Interviewer: The site mixes hydrophobic side chains with charged and polar groups, so a binder has to cover the first without stranding the second. How does a nanobody manage that on ribosomal protein uL23 from Onion yellows phytoplasma?

The target is: MNKYYDLVKAPIITELTNKLIERQNKYTFKVAKTANKVEIKKALESIFQVKVLSVNTRNVLPQFKRKGKFEGYTSGYKKAICKVAPGQKIEILANE

The starting nanobody, numbered sequentially rather than by an antibody scheme, is: QVQLVESGGGLVQAGASLRLSCAASGSGGTYTTISAGWYRQAPGKQRELVAAIIEKFGTTNYADSVKGRFTISRDRAKNMVYLQMNSLKPEDTAVYYCNFRYILRNEIRESWGQGTQVTVSS

Co-folded model of the target and the binder:
């Protein structure tokens, strides 16, 4: 198992993150809370074969949620906003 | 190393369709696929990405020149990757190479097929 591969969990796709792609060529991912910026850069470059110019991270805290009669906290995670070199892009919309 | 065998190339007229297949066979150990895809190289040109699937996310990347005409697909059970090529043009003429990137024994590895010729005549 390659530790860098496992650090990137999922793309985050929202109206705001789509605007970041369009306007700034920045892509947003859910990553492991233990990941640092260097690890995230290496992981994304390895997975997508693009050059990552910068990585900014934020911790997203667990949030209380109620869904019908069930209650609980979401798991916290780290959000990474990654700028990709001009002329390169990451296709983040799943086709399945 | 994962071994790759391409098939499905040939000579066709402009506007026709072809389907390329790539069979991946074992490396002598358990591996995890990172990406599977297709590259092409025309004589005198650099090898270029045509299409790839990122295994973990199921996302696809296409070269701009083939978007809307080519479709990549993955059969994980049979360990196959396919490229459906529609509305073929003479500029699609190239040797097409299957590519797998994968993790074996904690190392990132890459395998290439030997290539299959696609020729599109006008």
């Amino acid at each position: 198992m390659n530790k860098y591969y496992d650090l990137v969990k999922a793309p985050i796709i929202t109206e705001l993150t789509n605007k970041l792609i369009e306007r700034q060529n920045k892509y947003t991912f859910k990553v492991a809370k233990t990941a640092n910026k260097v690890e995230i850069k290496k992981a994304l470059e390895s997975i997508f074969q693009v050059k990552v110019l910068s990585v900014n991270t934020r911790n997203v805290l667990p949030q209380f949620k109620r869904k019908g009669k069930f209650e609980g906290y979401t798991s916290g995670y780290k959000k990474a906003i990654c700028k990709v070199a001009p002329g390169q892009k990451i296709e983040i919309l799943a086709n399945e | 190393q994962v071994q790759l065998v391409e098939s499905g190339g040939g000579l066709v007229q402009a506007g026709a369709s072809l389907r390329l297949s790539c069979a991946a066979s074992g490396s002598g150990g358990t591996y995890t696929t990172i990406s599977a895809g297709w590259y092409r190289q025309a004589p005198g040109k650099q090898r270029e990405l045509v299409a790839a699937i990122i295994e973990k996310f199921g996302t696809t990347n296409y070269a701009d020149s083939v978007k809307g005409r080519f479709t990549i697909s993955r059969d994980r059970a049979k360990n196959m990757v396919y490229l459906q090529m529609n509305s073929l043009k003479p500029e699609d003429t190239a040797v097409y190479y299957c590519n797998f990137r994968y993790i074996l024994r904690n190392e990132i590895r890459e395998s290439w097929g030997q290539g299959t010729q696609v020729t599109v005549s006008s």

Designer: Every structure and binding effect here comes from computation, not experiment. Initially, the binder's CDR2 lies against target Y5, V8 to P11 and F48, while CDR3 reaches the target's N-terminus and the helix carrying S46. Each replacement is made in the binder and compared with the baseline, the best design so far.

Interviewer: Is I103H predicted to bind more weakly than the baseline, or more strongly?

Designer: More weakly, most likely. This CDR3 isoleucine rests against target M1, N2 and Y5. With histidine the complex cannot be placed reliably, so the cause is unclear.

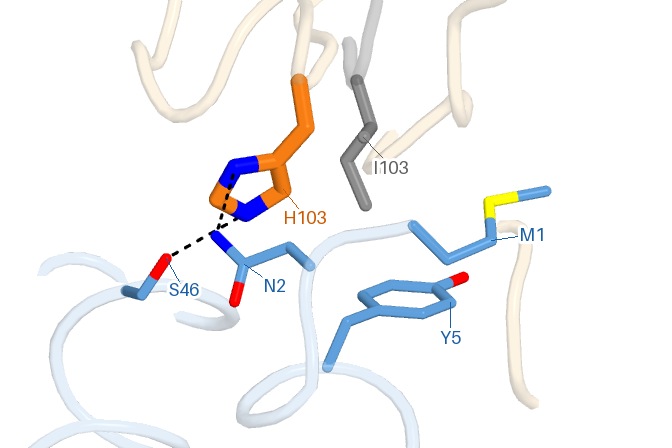
I103H near target M1, N2, Y5 and S46, with the old side chain gray, the new one orange and target residues blue. Here and below, any dashes link polar atoms that lie close in one sampled model; the text follows the consensus of the predictions, so the two can differ.

Interviewer: What affinity change is expected for R101H?

Designer: A large increase, making this the baseline. In CDR3, arginine hydrogen-bonds to the target's S46 backbone and contacts Q49; histidine bonds to S46 and sits against it. The pose shifts: binder I34 gains target S46 and I47, and binder S35 bonds to the S46 backbone, while contacts with target A10 and I92 go. The shorter side chain may let CDR1 settle onto this helix.

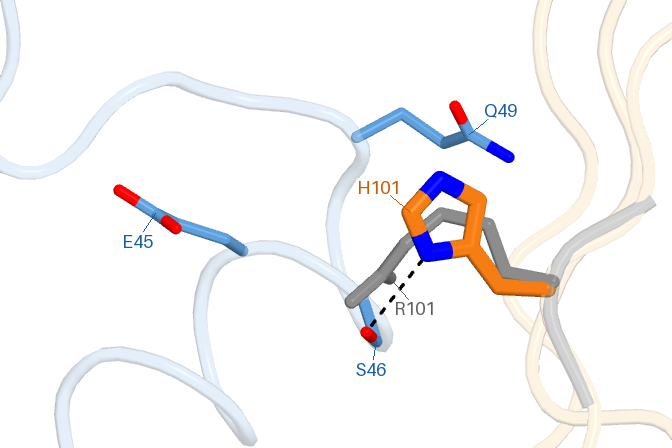
R101H with target E45, S46 and Q49, the old binder overlaid on the new pose.

Interviewer: Is T33F expected to make this a weaker binder?

Designer: It is predicted to be stronger, and is carried forward. Neither residue at this CDR1 position keeps in contact with the target, so the contacts don't explain the gain.

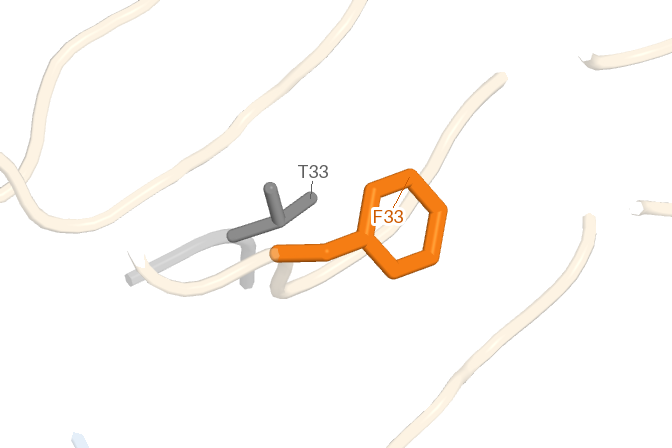
T33F, with no target residue close enough to draw.

Interviewer: Does N106Q render the binder less effective?

Designer: It is predicted to be about equally effective, so the baseline stays. Both CDR3 residues bond to target N2 through their own backbone, which probably makes side-chain length unimportant. Binder K56 loses a contact with target V8 at little apparent cost.

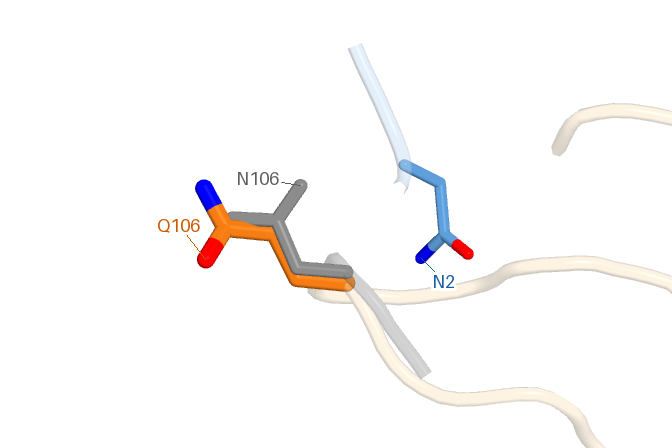
N106Q beside target N2.

Interviewer: What is the expected outcome of N61L?

Designer: Diminished binding, by the prediction. In CDR2, asparagine hydrogen-bonds to the target's K89 backbone and touches K89 and E91. Leucine still touches both but cannot make that bond, and binder F57 loses target I47. This charged edge seems to suit a polar residue.

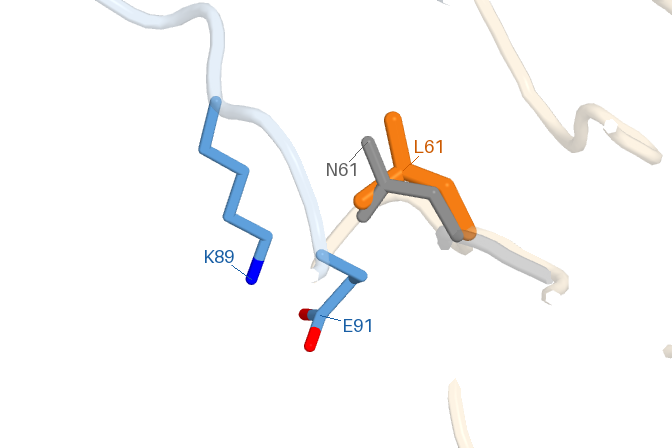
N61L with target K89 and E91.

Interviewer: Would S35D be expected to bind more weakly or more strongly?

Designer: Much more weakly, most likely. This CDR1 serine bonds to the target's S46 backbone and to Q49. Aspartate bonds to target Y5 instead, in a different pose. A carboxylate cannot donate hydrogen bonds as a hydroxyl does, which may make the original seat untenable.

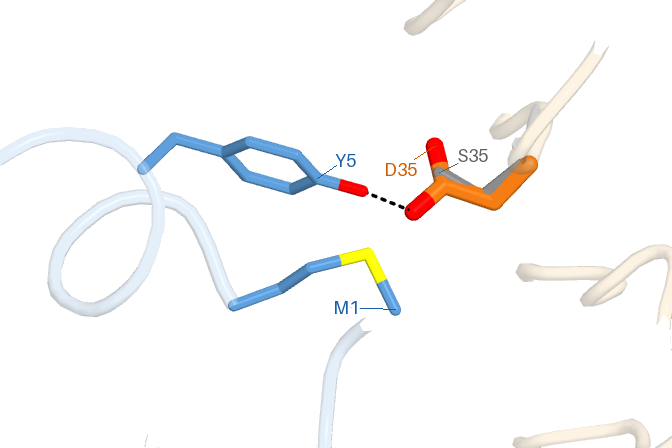
S35D with target M1 and Y5, the old binder overlaid on the new pose.

Interviewer: What affinity change do you expect from N99R?

Designer: A decrease. The CDR3 asparagine bonds to target Q49, which arginine only grazes. Binder S35 and H101 gain bonds to Q49, but H101 loses its bond to target S46. The long side chain appears to rearrange the network unfavorably.

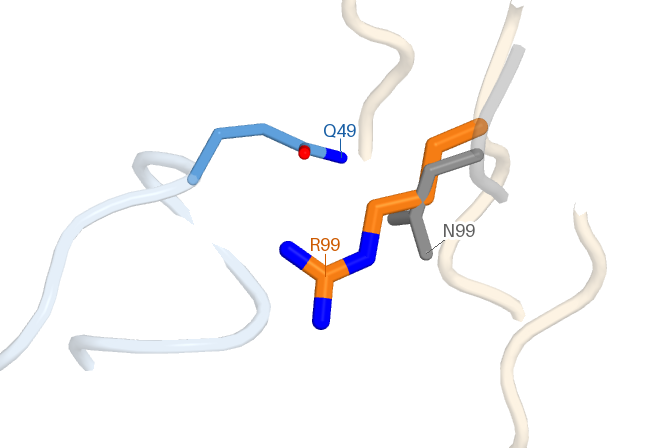
N99R beside target Q49.

Interviewer: Can you tell me whether G37S weakens the predicted binding?

Designer: Yes, greatly, as modelled. This CDR1 glycine hardly meets target Q49. Serine contacts it and hydrogen-bonds to it, but binder Y39, in the framework, loses its own bond to Q49. Glycine may leave room that Q49 needs, so a new bond is not necessarily a gain.

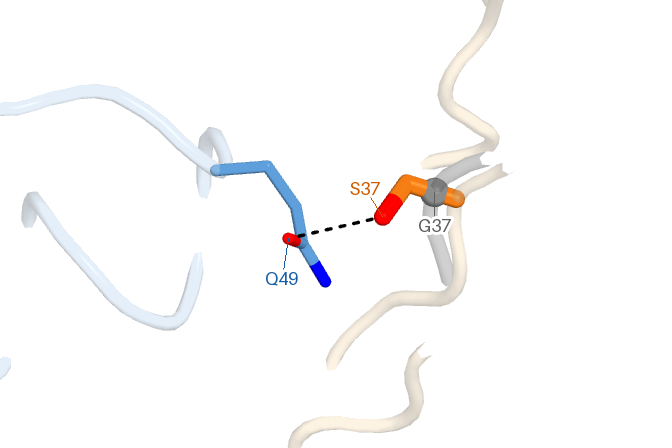
G37S beside target Q49.

Interviewer: Is the binder less effective with E107D?

Designer: About equally effective in the model, so it isn't kept. The CDR3 glutamate just brushes target N2, whereas aspartate forms a salt bridge with target K42. Binder K56 also loses target V8. Perhaps the bridge is too exposed to water to add much.

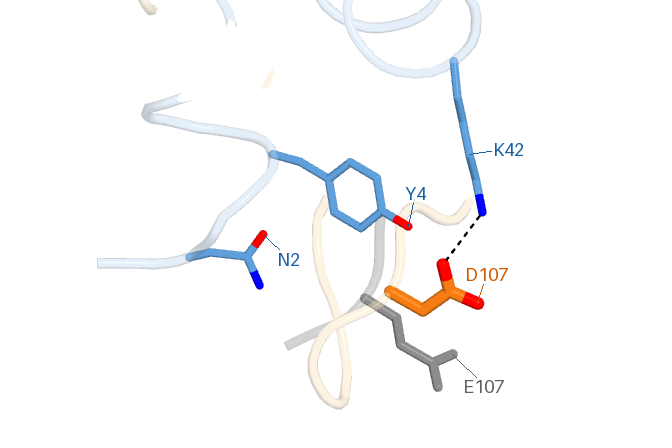
E107D with target N2, Y4 and K42.

Interviewer: What binding outcome is expected of H101K?

Designer: Weaker binding is predicted. Lysine stays against target S46 but lacks histidine's hydrogen bond to it. A new backbone bond from binder S35 to target Q49 doesn't compensate. The compact ring seems better at holding a polar group in place.

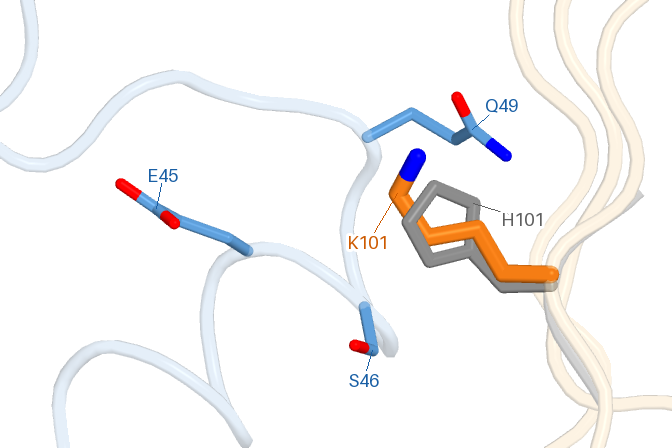
H101K with target E45, S46 and Q49.

Interviewer: Is E107R predicted to be weaker than the baseline, or stronger?

Designer: Weaker, most likely. Glutamate's faint contact with target N2 gives way to no lasting contact at all. Since aspartate here can reach target K42, a positive charge may be repelled, though the contacts don't show it.

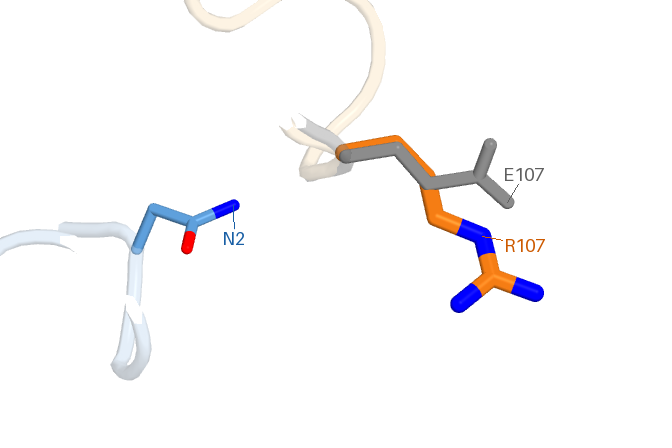
E107R near target N2.

Interviewer: What is the expected affinity change for I103K?

Designer: A decrease. Isoleucine lies against target N2 and Y5, while lysine only skims N2 and Y4. Besides fitting loosely, it brings positive charge toward the start of a target helix, where that is generally unfavorable.

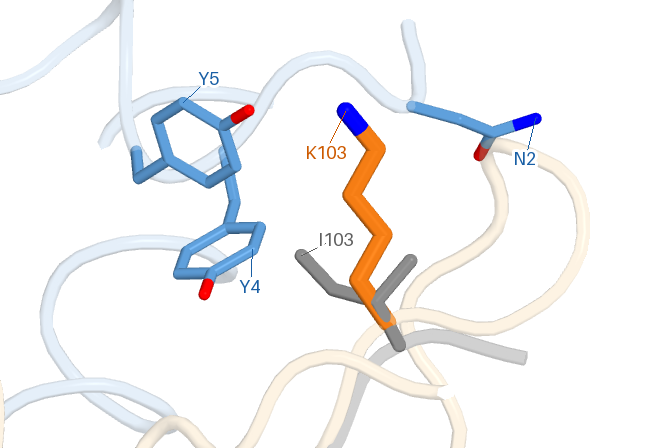
I103K with target N2, Y4 and Y5.

Interviewer: Might H101R make this a weaker binder in the predictions?

Designer: Yes, a far weaker one, as modelled. Arginine bonds to the target's E45 and S46 backbone, and binder F57 trades target I47 for V8, K9 and A10. But binder I34 and S35 lose their hold on target S46. This reversal supports the idea that histidine lets CDR1 seat there.

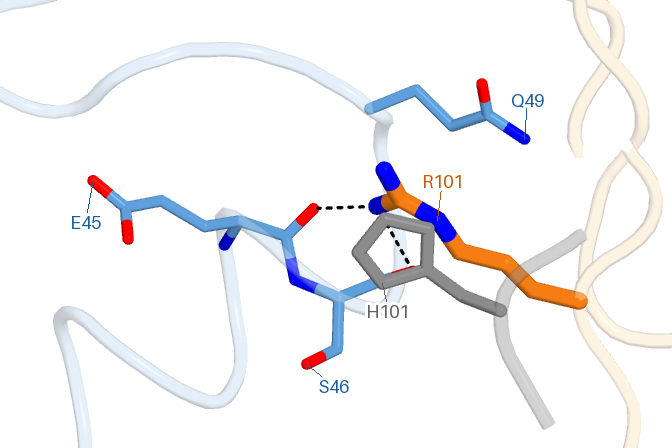
H101R with target E45, S46 and Q49.

Interviewer: Does S35T leave the binder less effective?

Designer: Yes, much less, by the prediction. Serine bonds to target S46 and Q49, whereas threonine yields no trustworthy arrangement to inspect. It keeps the hydroxyl, so its extra methyl may simply not fit. Aspartate's result also suggests a tight space.

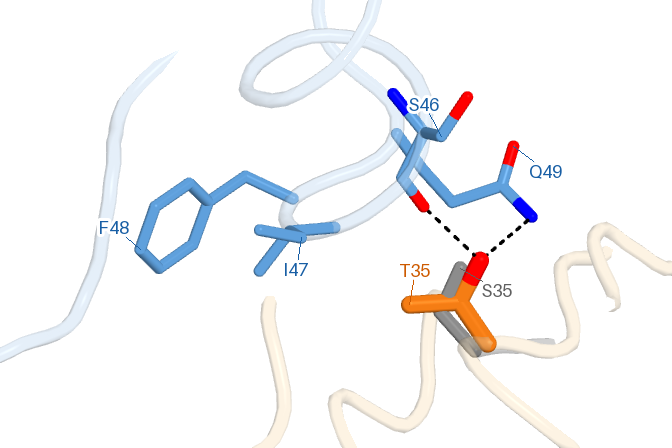
S35T with target S46, I47, F48 and Q49.

Interviewer: What outcome do you expect from I103E?

Designer: Improved binding is predicted, and it becomes the baseline. Where isoleucine only rests against target N2 and Y5, glutamate contacts N2, K3 and Y4 and bonds to the backbone of K3, Y4 and Y5. It seems to cap that helix, whose opening turn has free NH groups suited to a carboxylate. Binder T32 also gains target N2 and Y5, though binder K56 loses contacts with target V8 and I47.

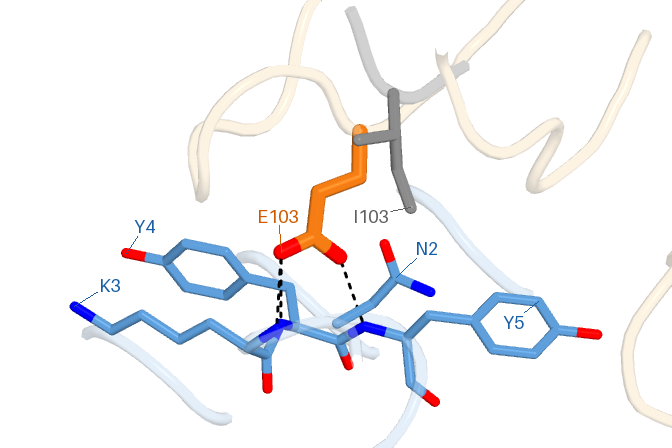
I103E with target N2, K3, Y4 and Y5.

Interviewer: Is G37R predicted to bind more weakly or more strongly?

Designer: Far more weakly, most likely. In place of glycine's slight contact with target Q49, arginine bonds to the target's Y5, V8 and K9 backbone in another pose. Taken with serine's result, this suggests the original pose has little room for a side chain here.

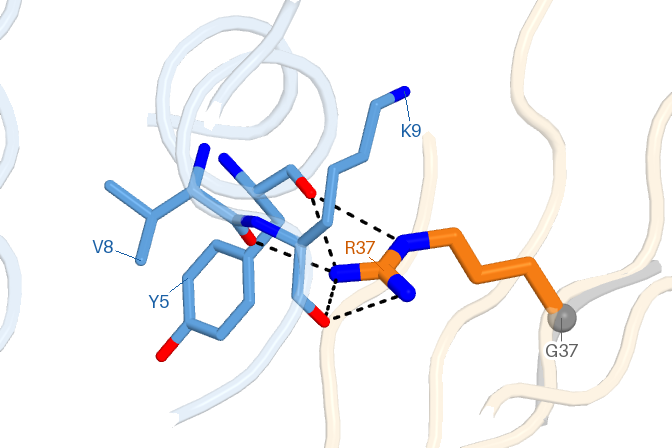
G37R with target Y5, V8 and K9, the old binder overlaid on the new pose.

Interviewer: What affinity change is expected for E103T?

Designer: A decrease. Threonine bonds to target N2 but gives up glutamate's bonds to the helix backbone. Binder T32 loses its bond to N2 and its contact with Y5, and binder N106 loses target K3, although binder K56 regains target I47. Short and neutral, threonine presumably cannot supply the same cap.

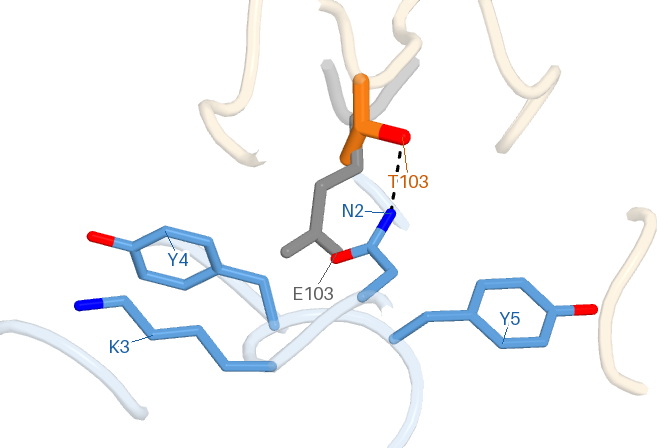
E103T with target N2, K3, Y4 and Y5.

Interviewer: Could you tell me whether K56Y is expected to weaken the binder?

Designer: Yes, the predicted loss is large. This CDR2 lysine lies against target Y5 and bonds to the backbone of Y5 and V8. Tyrosine leaves the binding mode uncertain. A rigid ring probably cannot stand in for a flexible chain tipped with a charged hydrogen-bond donor.

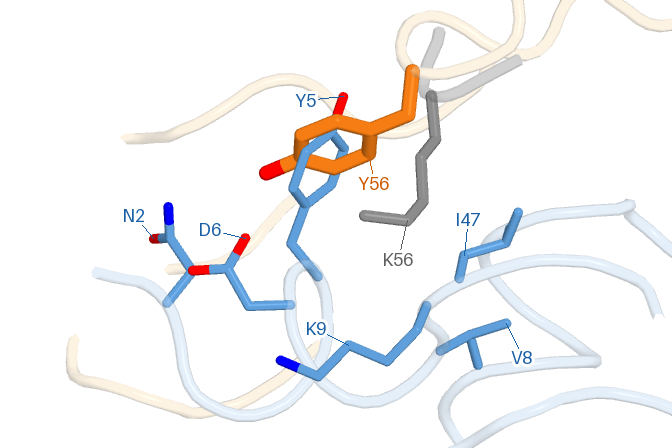
K56Y overlaid on the earlier pose, with target N2, Y5, D6, V8, K9 and I47.

Interviewer: Which design is best overall?

Designer: T33F+R101H+I103E, predicted to bind far better than the start, with a confidently modelled interface.

Its sequence is: QVQLVESGGGLVQAGASLRLSCAASGSGGTYTFISAGWYRQAPGKQRELVAAIIEKFGTTNYADSVKGRFTISRDRAKNMVYLQMNSLKPEDTAVYYCNFHYELRNEIRESWGQGTQVTVSS

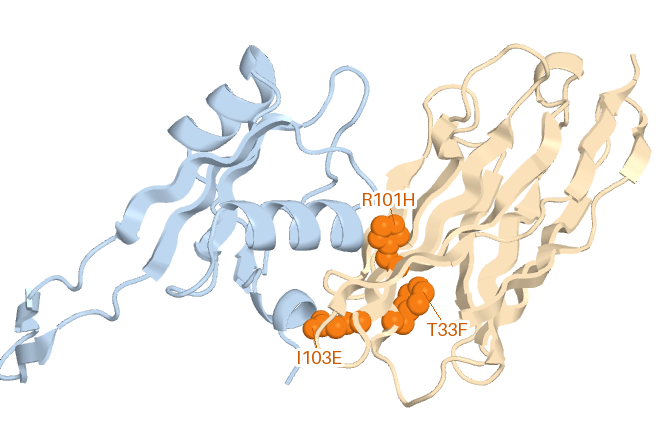
The final complex, with the target pale blue, the binder pale orange and the changed side chains as orange spheres.

Interviewer: So what does this target want from a binder?

Designer: The predictions favor precisely placed polar groups beside a hydrophobic patch. At the target's N-terminal end, they favor binder E103 accepting bonds from the K3 to Y5 backbone, and K56 bonding to the Y5 and V8 backbone. Around target S46 and Q49, they favor compact binder residues, H101, S35 and N99, with G37 apparently leaving room for Y39's bond. Binder I34, I54 and F57, none of them varied, cover the patch around target I47 and F48. A polar residue at binder 61 is preferred to leucine, and F33 helps for reasons unseen.

They disfavor enlarging binder 35 or 37, long basic side chains at 99, 101, 103 or 107, and tyrosine at 56. An added hydrogen bond or salt bridge does not by itself promise better predicted binding, especially when neighboring contacts are lost.